# Fitting a minibinder to the strand edge of a bacterial cytoskeletal protein

An exposed β-strand poses two chemical problems: its backbone needs hydrogen-bond partners, and its nonpolar side chains need shelter from water. Here the site belongs to a polymer-forming cytoskeletal protein from an Erysipelotrichia bacterium, and the binder has 88 residues.

Target sequence, possibly a single domain: MKEKDLFQSVNFESPFQSDNRRVLNNDDELTIIGSSTVIEGQENSKVICGGNIEIMGYIKGLVDVAGSADIYGTVDGLVNAEQLTAEKGSKINGDINCRANLSINGSDVVGNIKAKNAYVNANIKGNIESTNDLKIAGGSVIEGNITTGSISIESGAVIVGNLAVVKK

Starting binder: SNEKLLKVANILLLNMIEVAEKKSGEDEDFRIRVRKIERDGRKVVEIRAFVEDEDGEEEIGYVTIDSDDGIDEEFVEEIEEFFKKLKR

Folding the sequences together gives this model.
């Protein structure tokens, strides 16, 4: 509770802030899921992080992060984050909802991706929606539909599906 | 093989995006449709480009590559020269 008082200059007028409401000030708290850690819940299990997280182990379930998620391990399920980096060798089987910047760096992703700005250096099976910018590195293979405000594709990248560039 | 087909498809995709961006206005959207089809044991890549204007969506061009057997350096050079002229 007291760490969350970093917003003393912020007006907390509404009594209707939900229990599930994301903490606005993503304090500098960091949670580390070590490489030997396995979190495997039953259906509808959630991992909720009010700060930043590094995932080196395995998580099955919904991962809801208020701040940044840095993924080295494997996530089977939906990942929500403000910022997300999927590091080389990581694997994500499920959808990614990133509210700001997404970077996928040599990982495997099967699922749909949403972000504002996305950098993809990976093989993706699923749709990508990047409301502002999408950069696709060479060697990437995207099978699915892409919608973005701006696209940059390096030589050697492969896209199969519809690409829509919506400039508004 | 499959690698040659995909490499040429990438070259065509990049060039078609540049053409579509040039032919679209500042506020106009464009779309590129890339389909991979297997036909008579041969792999075919079709790339179509569309620009959206006041009258709706207009196809501004397409290419089809139905095999990598005839793909060589001369063919790639012809494609690049064609698009170089289109981008002027």
């Amino acid at each position: 509770m007291k760490e969350k008082d970093l917003f003393q200059s912020v007006n907390f007028e509404s009594p209707f802030q939900s229990d599930n409401r994301r903490v606005l000030n993503n304090d500098d708290e960091l949670t580390i899921i070590g490489s030997s850690t396995v979190i495997e819940g039953q259906e509808n299990s959630k991992v909720i992080c009010g700060g930043n997280i590094e995932i080196m182990g395995y998580i099955k379930g919904l991962v809801d992060v208020a701040g940044s998620a840095d993924i080295y391990g494997t996530v089977d399920g939906l990942v929500n984050a403000e910022q997300l980096t999927a590091e080389k060798g990581s694997k994500i089987n499920g959808d990614i909802n990133c509210r700001a910047n997404l970077s996928i760096n040599g990982s495997d992703v099967v699922g749909n991706i949403k972000a504002k700005n996305a950098y993809v250096n990976a093989n993706i099976k699923g749709n990508i929606e990047s409301t502002n910018d999408l950069k696709i590195a060479g060697g990437s293979v995207i099978e699915g539909n892409i919608t973005t405000g701006s696209i940059s594709i390096e030589s050697g990248a492969v896209i199969v599906g519809n690409l829509a560039v919506v400039k508004k | 093989s499959n690698e040659k087909l995909l490499k040429v498809a990438n070259i065509l995709l990049l060039n078609m995006i540049e053409v579509a961006e040039k032919k679209s206005g500042e506020d106009e959207d464009f779309r590129i449709r890339v389909r991979k089809i297997e036909r008579d044991g041969r792999k075919v890549v079709e790339i179509r480009a569309f620009v959206e204007d006041e009258d709706g969506e207009e196809e501004i061009g397409y290419v089809t590559i139905d095999s990598d057997d005839g793909i060589d350096e001369e063919f790639v050079e012809e494609i690049e020269e064609f698009f170089k002229k289109l981008k002027r």

Nothing here is measured: all structures and mutation effects come from computational prediction.

Initially, the binder's first strand pairs with the target backbone through F30, I32 and V34, while its first helix covers target I153, V158, I159 and L163. Each candidate mutates the baseline, the best design so far. Residues belong to the binder unless marked as the target's.

## 1. R33->N

The binder takes R33->N, and predicted binding improves. On the first strand, arginine only rests against target N162, whereas asparagine also hydrogen-bonds to it. The short amide probably suits this nearby polar partner better. N33 enters the baseline.

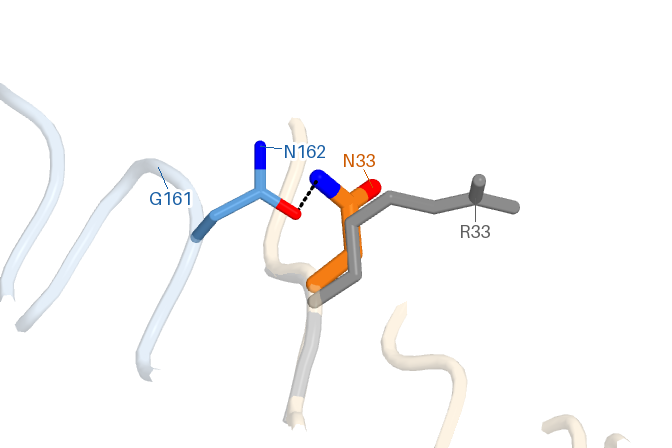
R33->N beside target G161 and N162, with the old side chain gray, the new one orange and target residues blue. Dashes in these pictures mark polar contacts in a single prediction; the description keeps to bonds found in a majority of the models.

## 2. L12->V + E26->D

Relative to the baseline, L12->V + E26->D strengthens the modelled interaction. Helix position 12 has no lasting target contact, and loop position 26 only grazes target K167, before and after. Elsewhere, I17 reaches target I151 and the G25 backbone hydrogen-bonds to target K167, while I32 loses its packing against target L163. The benefit looks indirect, and both mutations stay.

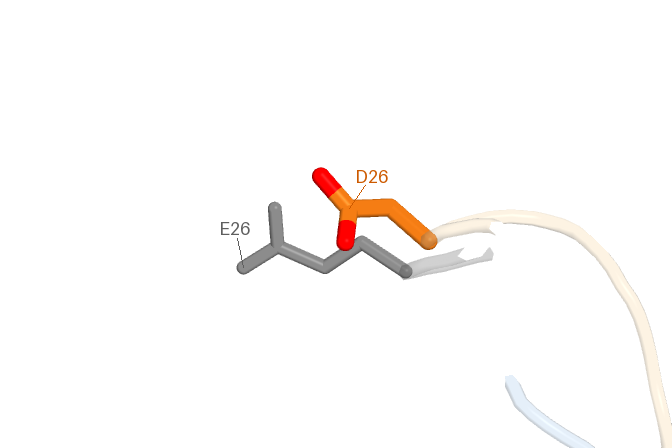
E26->D, with no target residue near enough to draw.

## 3. E21->Y + D26->Y + E28->W + V34->L

On evaluation, E21->Y + D26->Y + E28->W + V34->L badly hurts predicted binding. No reliable placement emerges. Aromatics replace helix and loop acids at the fringe of target K167, and leucine enlarges a strand residue seated against target I159 and V160. Lost charge attraction or crowding could be responsible. The baseline stands.

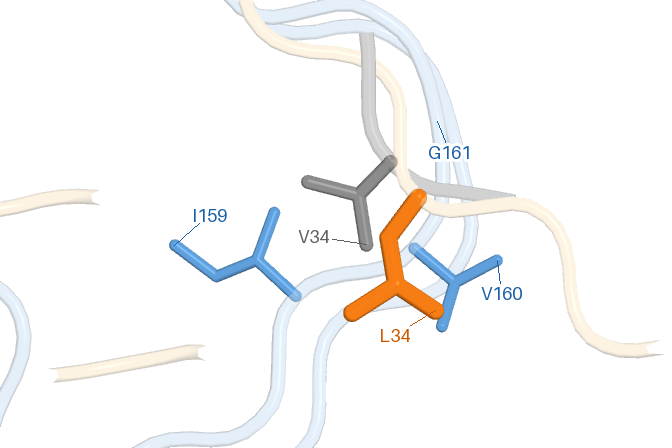
V34->L laid onto the earlier pose, near target I159, V160 and G161.

## 4. R31->N + N33->Y + V34->L

This candidate carries R31->N + N33->Y + V34->L, and a large predicted impairment follows. In the baseline, R31 and N33 both hydrogen-bond to target N162; the mutant cannot be positioned with confidence. The recurrence of L34 casts suspicion on it, but replacing those polar partners could also explain the loss. Nothing is kept.

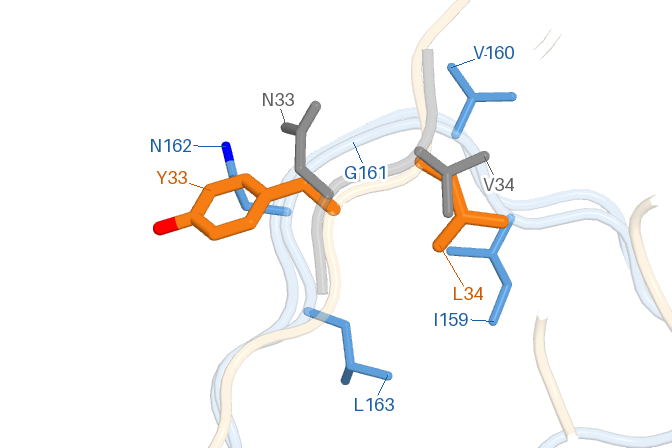
V34->L + N33->Y laid onto the earlier pose, along target I159 through L163.

## 5. S24->T + V34->A

Against the baseline, S24->T + V34->A makes the computed interaction far weaker. The binding geometry becomes uncertain. Alanine offers less surface to target I159 and V160 and favors strands less than valine, while threonine's extra methyl might disturb the loop's hydrogen bond to target K167. Both mutations are dropped.

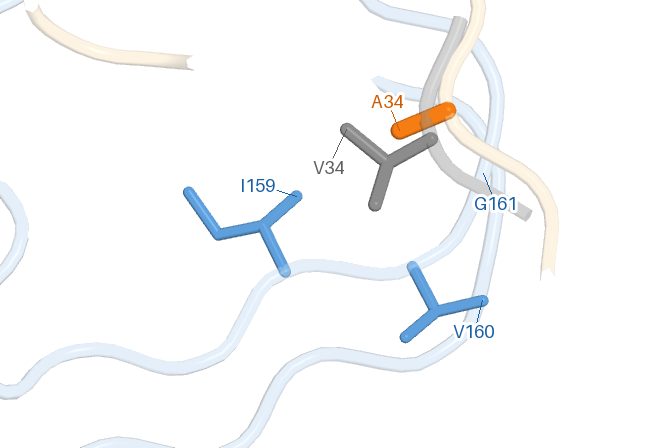
V34->A beside target I159, V160 and G161.

## 6. R31->I + K36->W

Testing R31->I + K36->W shows severe harm to predicted binding. I31 touches target N162 and A164 but cannot supply arginine's hydrogen bond. Farther along the strand, W36 adds target V158 to the existing contact with target V160. The binder shifts: I32 regains packing against target L163, but G25 loses its bond to target K167 and V34 leaves target V160. The added nonpolar contact apparently cannot compensate, and the baseline holds.

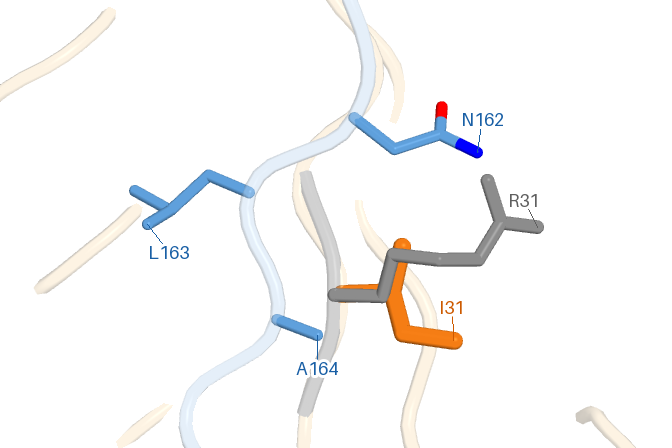
R31->I near target N162, L163 and A164, with the old binder laid onto the new pose.

## 7. D26->E + F30->V

With D26->E + F30->V, expected binding falls sharply. The new contacts cannot be assigned. Glutamate merely restores the starting residue, so the likelier cause is losing the F30 ring, which lies against target V165 and K167. Neither mutation is retained.

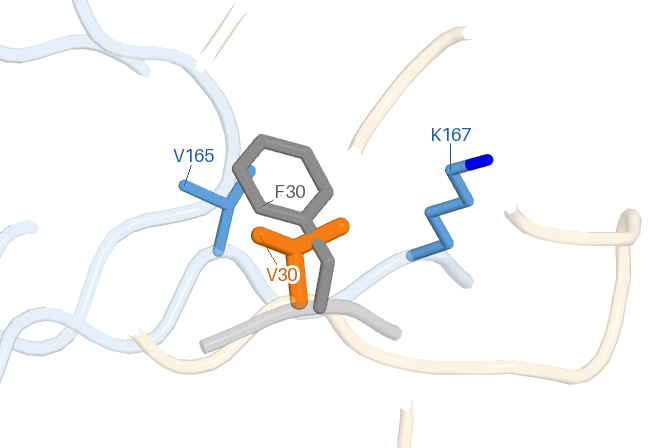
F30->V beside target V165 and K167.

## 8. L14->I + I17->V

Compared with the baseline, L14->I + I17->V gives a stronger predicted interaction. On the helix, I14 keeps leucine's contact with target I153, while the smaller V17 only brushes target I151, I153 and L163, where isoleucine was packed. These contacts do not explain the gain. Both mutations carry forward.

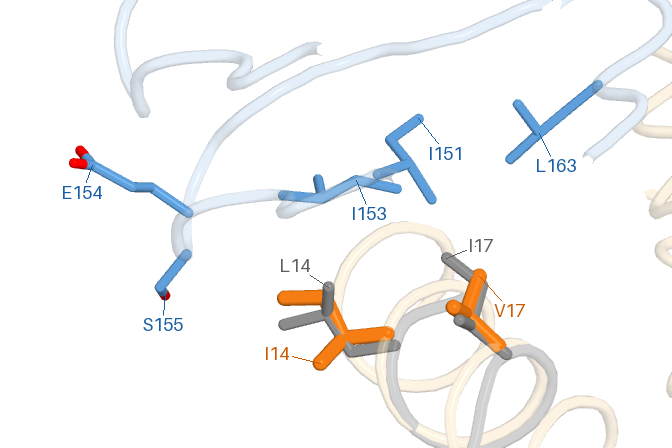
L14->I + I17->V near target I151, I153 and L163.

## 9. I14->D + D27->E + R31->W

Evaluation of I14->D + D27->E + R31->W finds modelled binding greatly reduced. There is no dependable pose. Aspartate would put a charge against nonpolar target I153, and tryptophan replaces a hydrogen-bond partner of target N162. Either seems costlier than lengthening a loop acid that skims target K167 and K168. The baseline is unchanged.

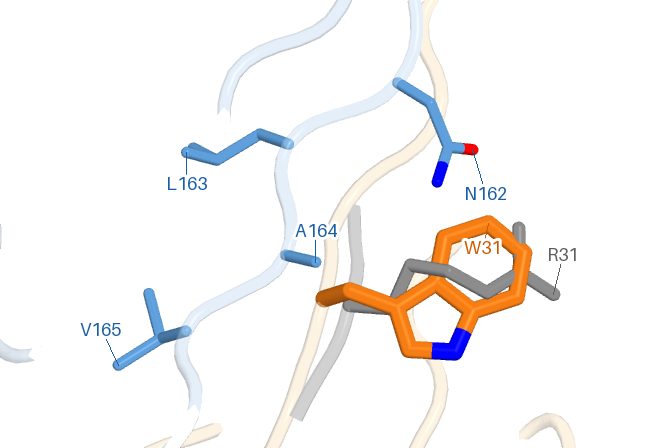
R31->W laid onto the earlier pose, along target N162 through V165.

## 10. K4->E + N10->K

The helix receives K4->E + N10->K, and predicted binding suffers heavily. The complex is left poorly defined. In the baseline, K4 makes no persistent contact, but N10 hydrogen-bonds to the backbone of target E154, G156 and A157. An amide both donates and accepts hydrogen bonds, so the longer, donor-only lysine probably fits this loop badly. The pair is discarded.

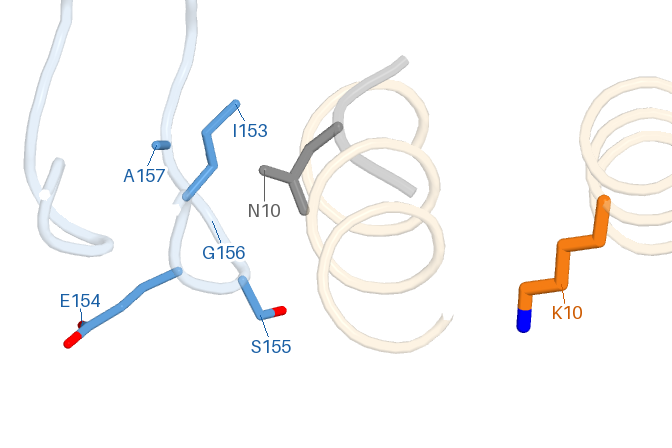
N10->K laid onto the earlier pose, beside target I153 through A157.

## 11. K4->E + L6->F + A49->L + V51->I

Relative to the baseline, K4->E + L6->F + A49->L + V51->I strengthens computed binding. Only helix position 6 has steady target contact, with a ring replacing leucine against target V158. V17 also settles against target I151, perhaps because second-strand L49 and I51 adjust the binder's core. All four stay, with none individually credited. Tolerance of E4 here further implicates K10 in candidate 10.

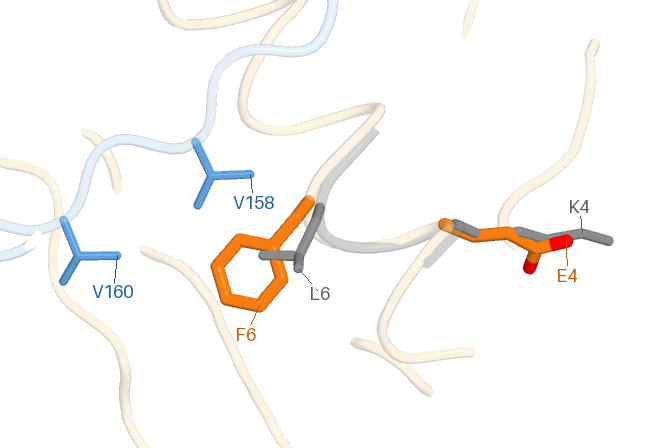
L6->F + K4->E, shown with target V158 and V160.

## 12. F6->M + F30->M

When assessed, F6->M + F30->M strongly hurts predicted binding. M6 still meets target V158. M30 keeps its backbone pairing and packing with target V165 but loses target K167, and R31 slips off target A164. Flexible methionine may cover these surfaces less well than a rigid ring. The baseline keeps both phenylalanines.

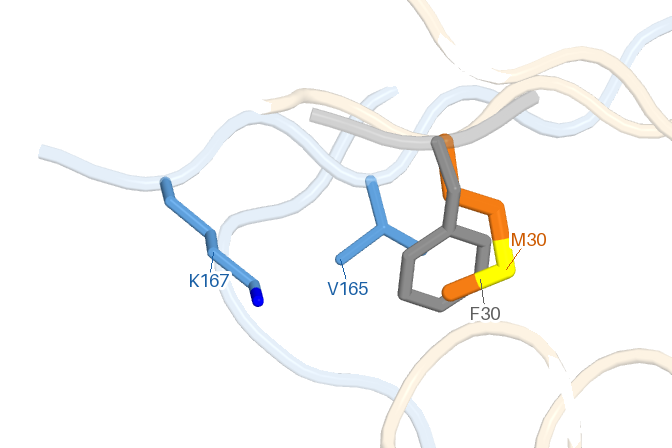
F30->M beside target V165 and K167.

## 13. R31->N + I32->L + V34->I + K36->R

The strand is changed by R31->N + I32->L + V34->I + K36->R, with a large loss in expected binding. L32 and I34 preserve their predecessors' contacts, and R36 gains a salt bridge to target E143 and closer contact with target V160. However, positions 31 and 33 stop hydrogen-bonding to target N162, G25 releases target K167, and V17 loosens from target I151. These losses plausibly outweigh the salt bridge. Nothing carries forward.

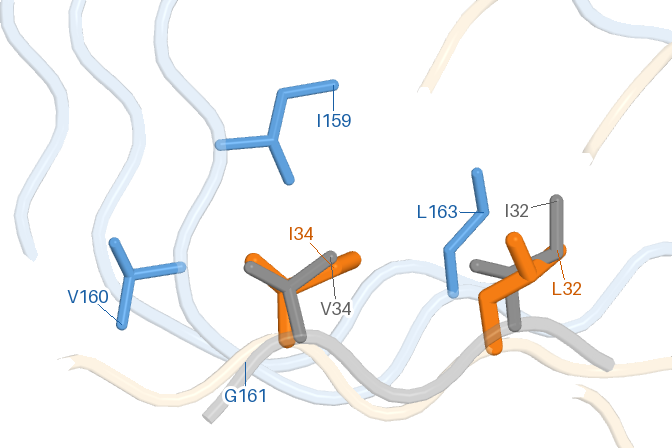
V34->I + I32->L near target I159, V160, G161 and L163.

## 14. E28->D + N33->M

Set against the baseline, E28->D + N33->M weakens the predicted interaction. Methionine touches target N162 without hydrogen-bonding, as arginine originally does, which supports a role for that bond. Either acid at loop position 28 only grazes target K167, but G25 loses its bond to that lysine, which may also contribute. The baseline remains.

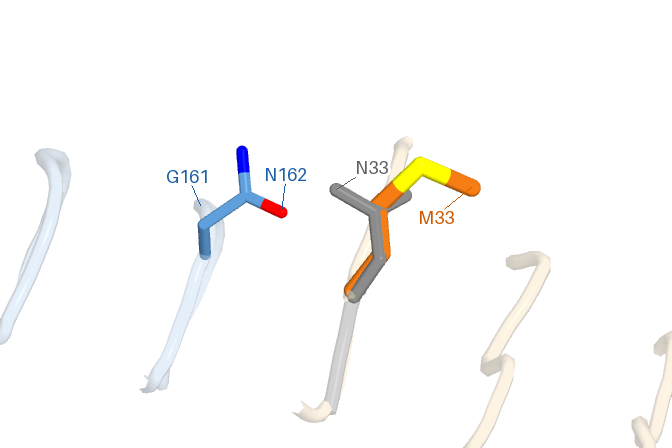
N33->M beside target G161 and N162.

## 15. F6->W + K36->L + I47->L

On evaluation, F6->W + K36->L + I47->L helps modelled binding. The larger ring keeps target V158 and extends to target V160. L36, like lysine, hardly reaches that second valine, and second-strand position 47 stays off the interface. I32 loses its packing against target L163. Wider coverage by W6 is a plausible cause of the gain, though not isolated. All three mutations are kept.

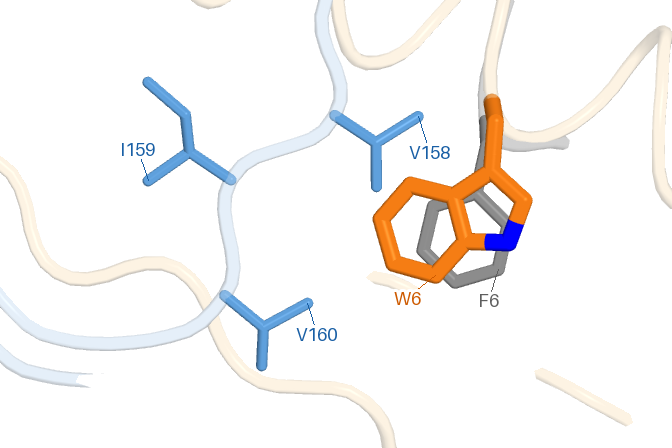
F6->W beside target V158, I159 and V160.

## What this target asks of a binder

Candidate 15 is the best design overall, with a confidently modelled interface and far better predicted binding than the start.

Final binder: SNEELWKVANIVLINMVEVAEKKSGDDEDFRINVRLIERDGRKVVELRLFIEDEDGEEEIGYVTIDSDDGIDEEFVEEIEEFFKKLKR

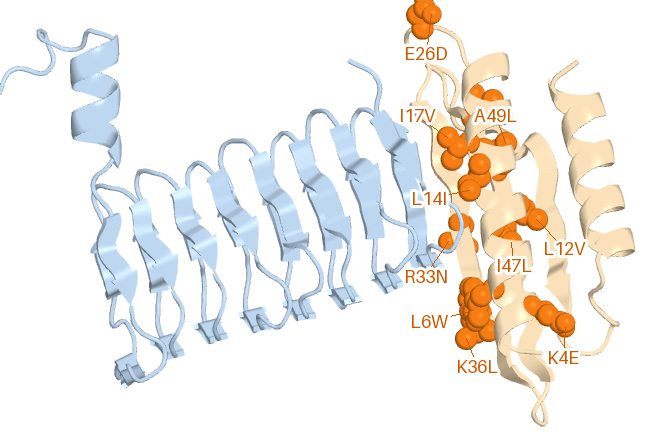
The final complex, with the target pale blue, the binder pale orange and side chains that differ from the start as orange spheres.

The predictions favor a strand whose positions 30, 32 and 34 pair with the backbone of target V165, L163 and G161. They prefer an aromatic F30, a compact, β-branched V34, and R31 and N33 as hydrogen-bond partners for target N162. Nearby, S24, G25 and D29 hold target K167.

On the helix, they favor a large aromatic at position 6 over target V158 and V160, the N10 amide against the target's loop backbone, and aliphatic L13, I14 and V17 over the patch formed by target I151, I153 and I159.

They argue against charge at 10 or 14, removing the ring at 30, resizing V34, and trading the hydrogen bonds to target N162 for nonpolar bulk. Only R33->N is tested alone, so the other preferences are inferences from grouped mutations and modelled contacts.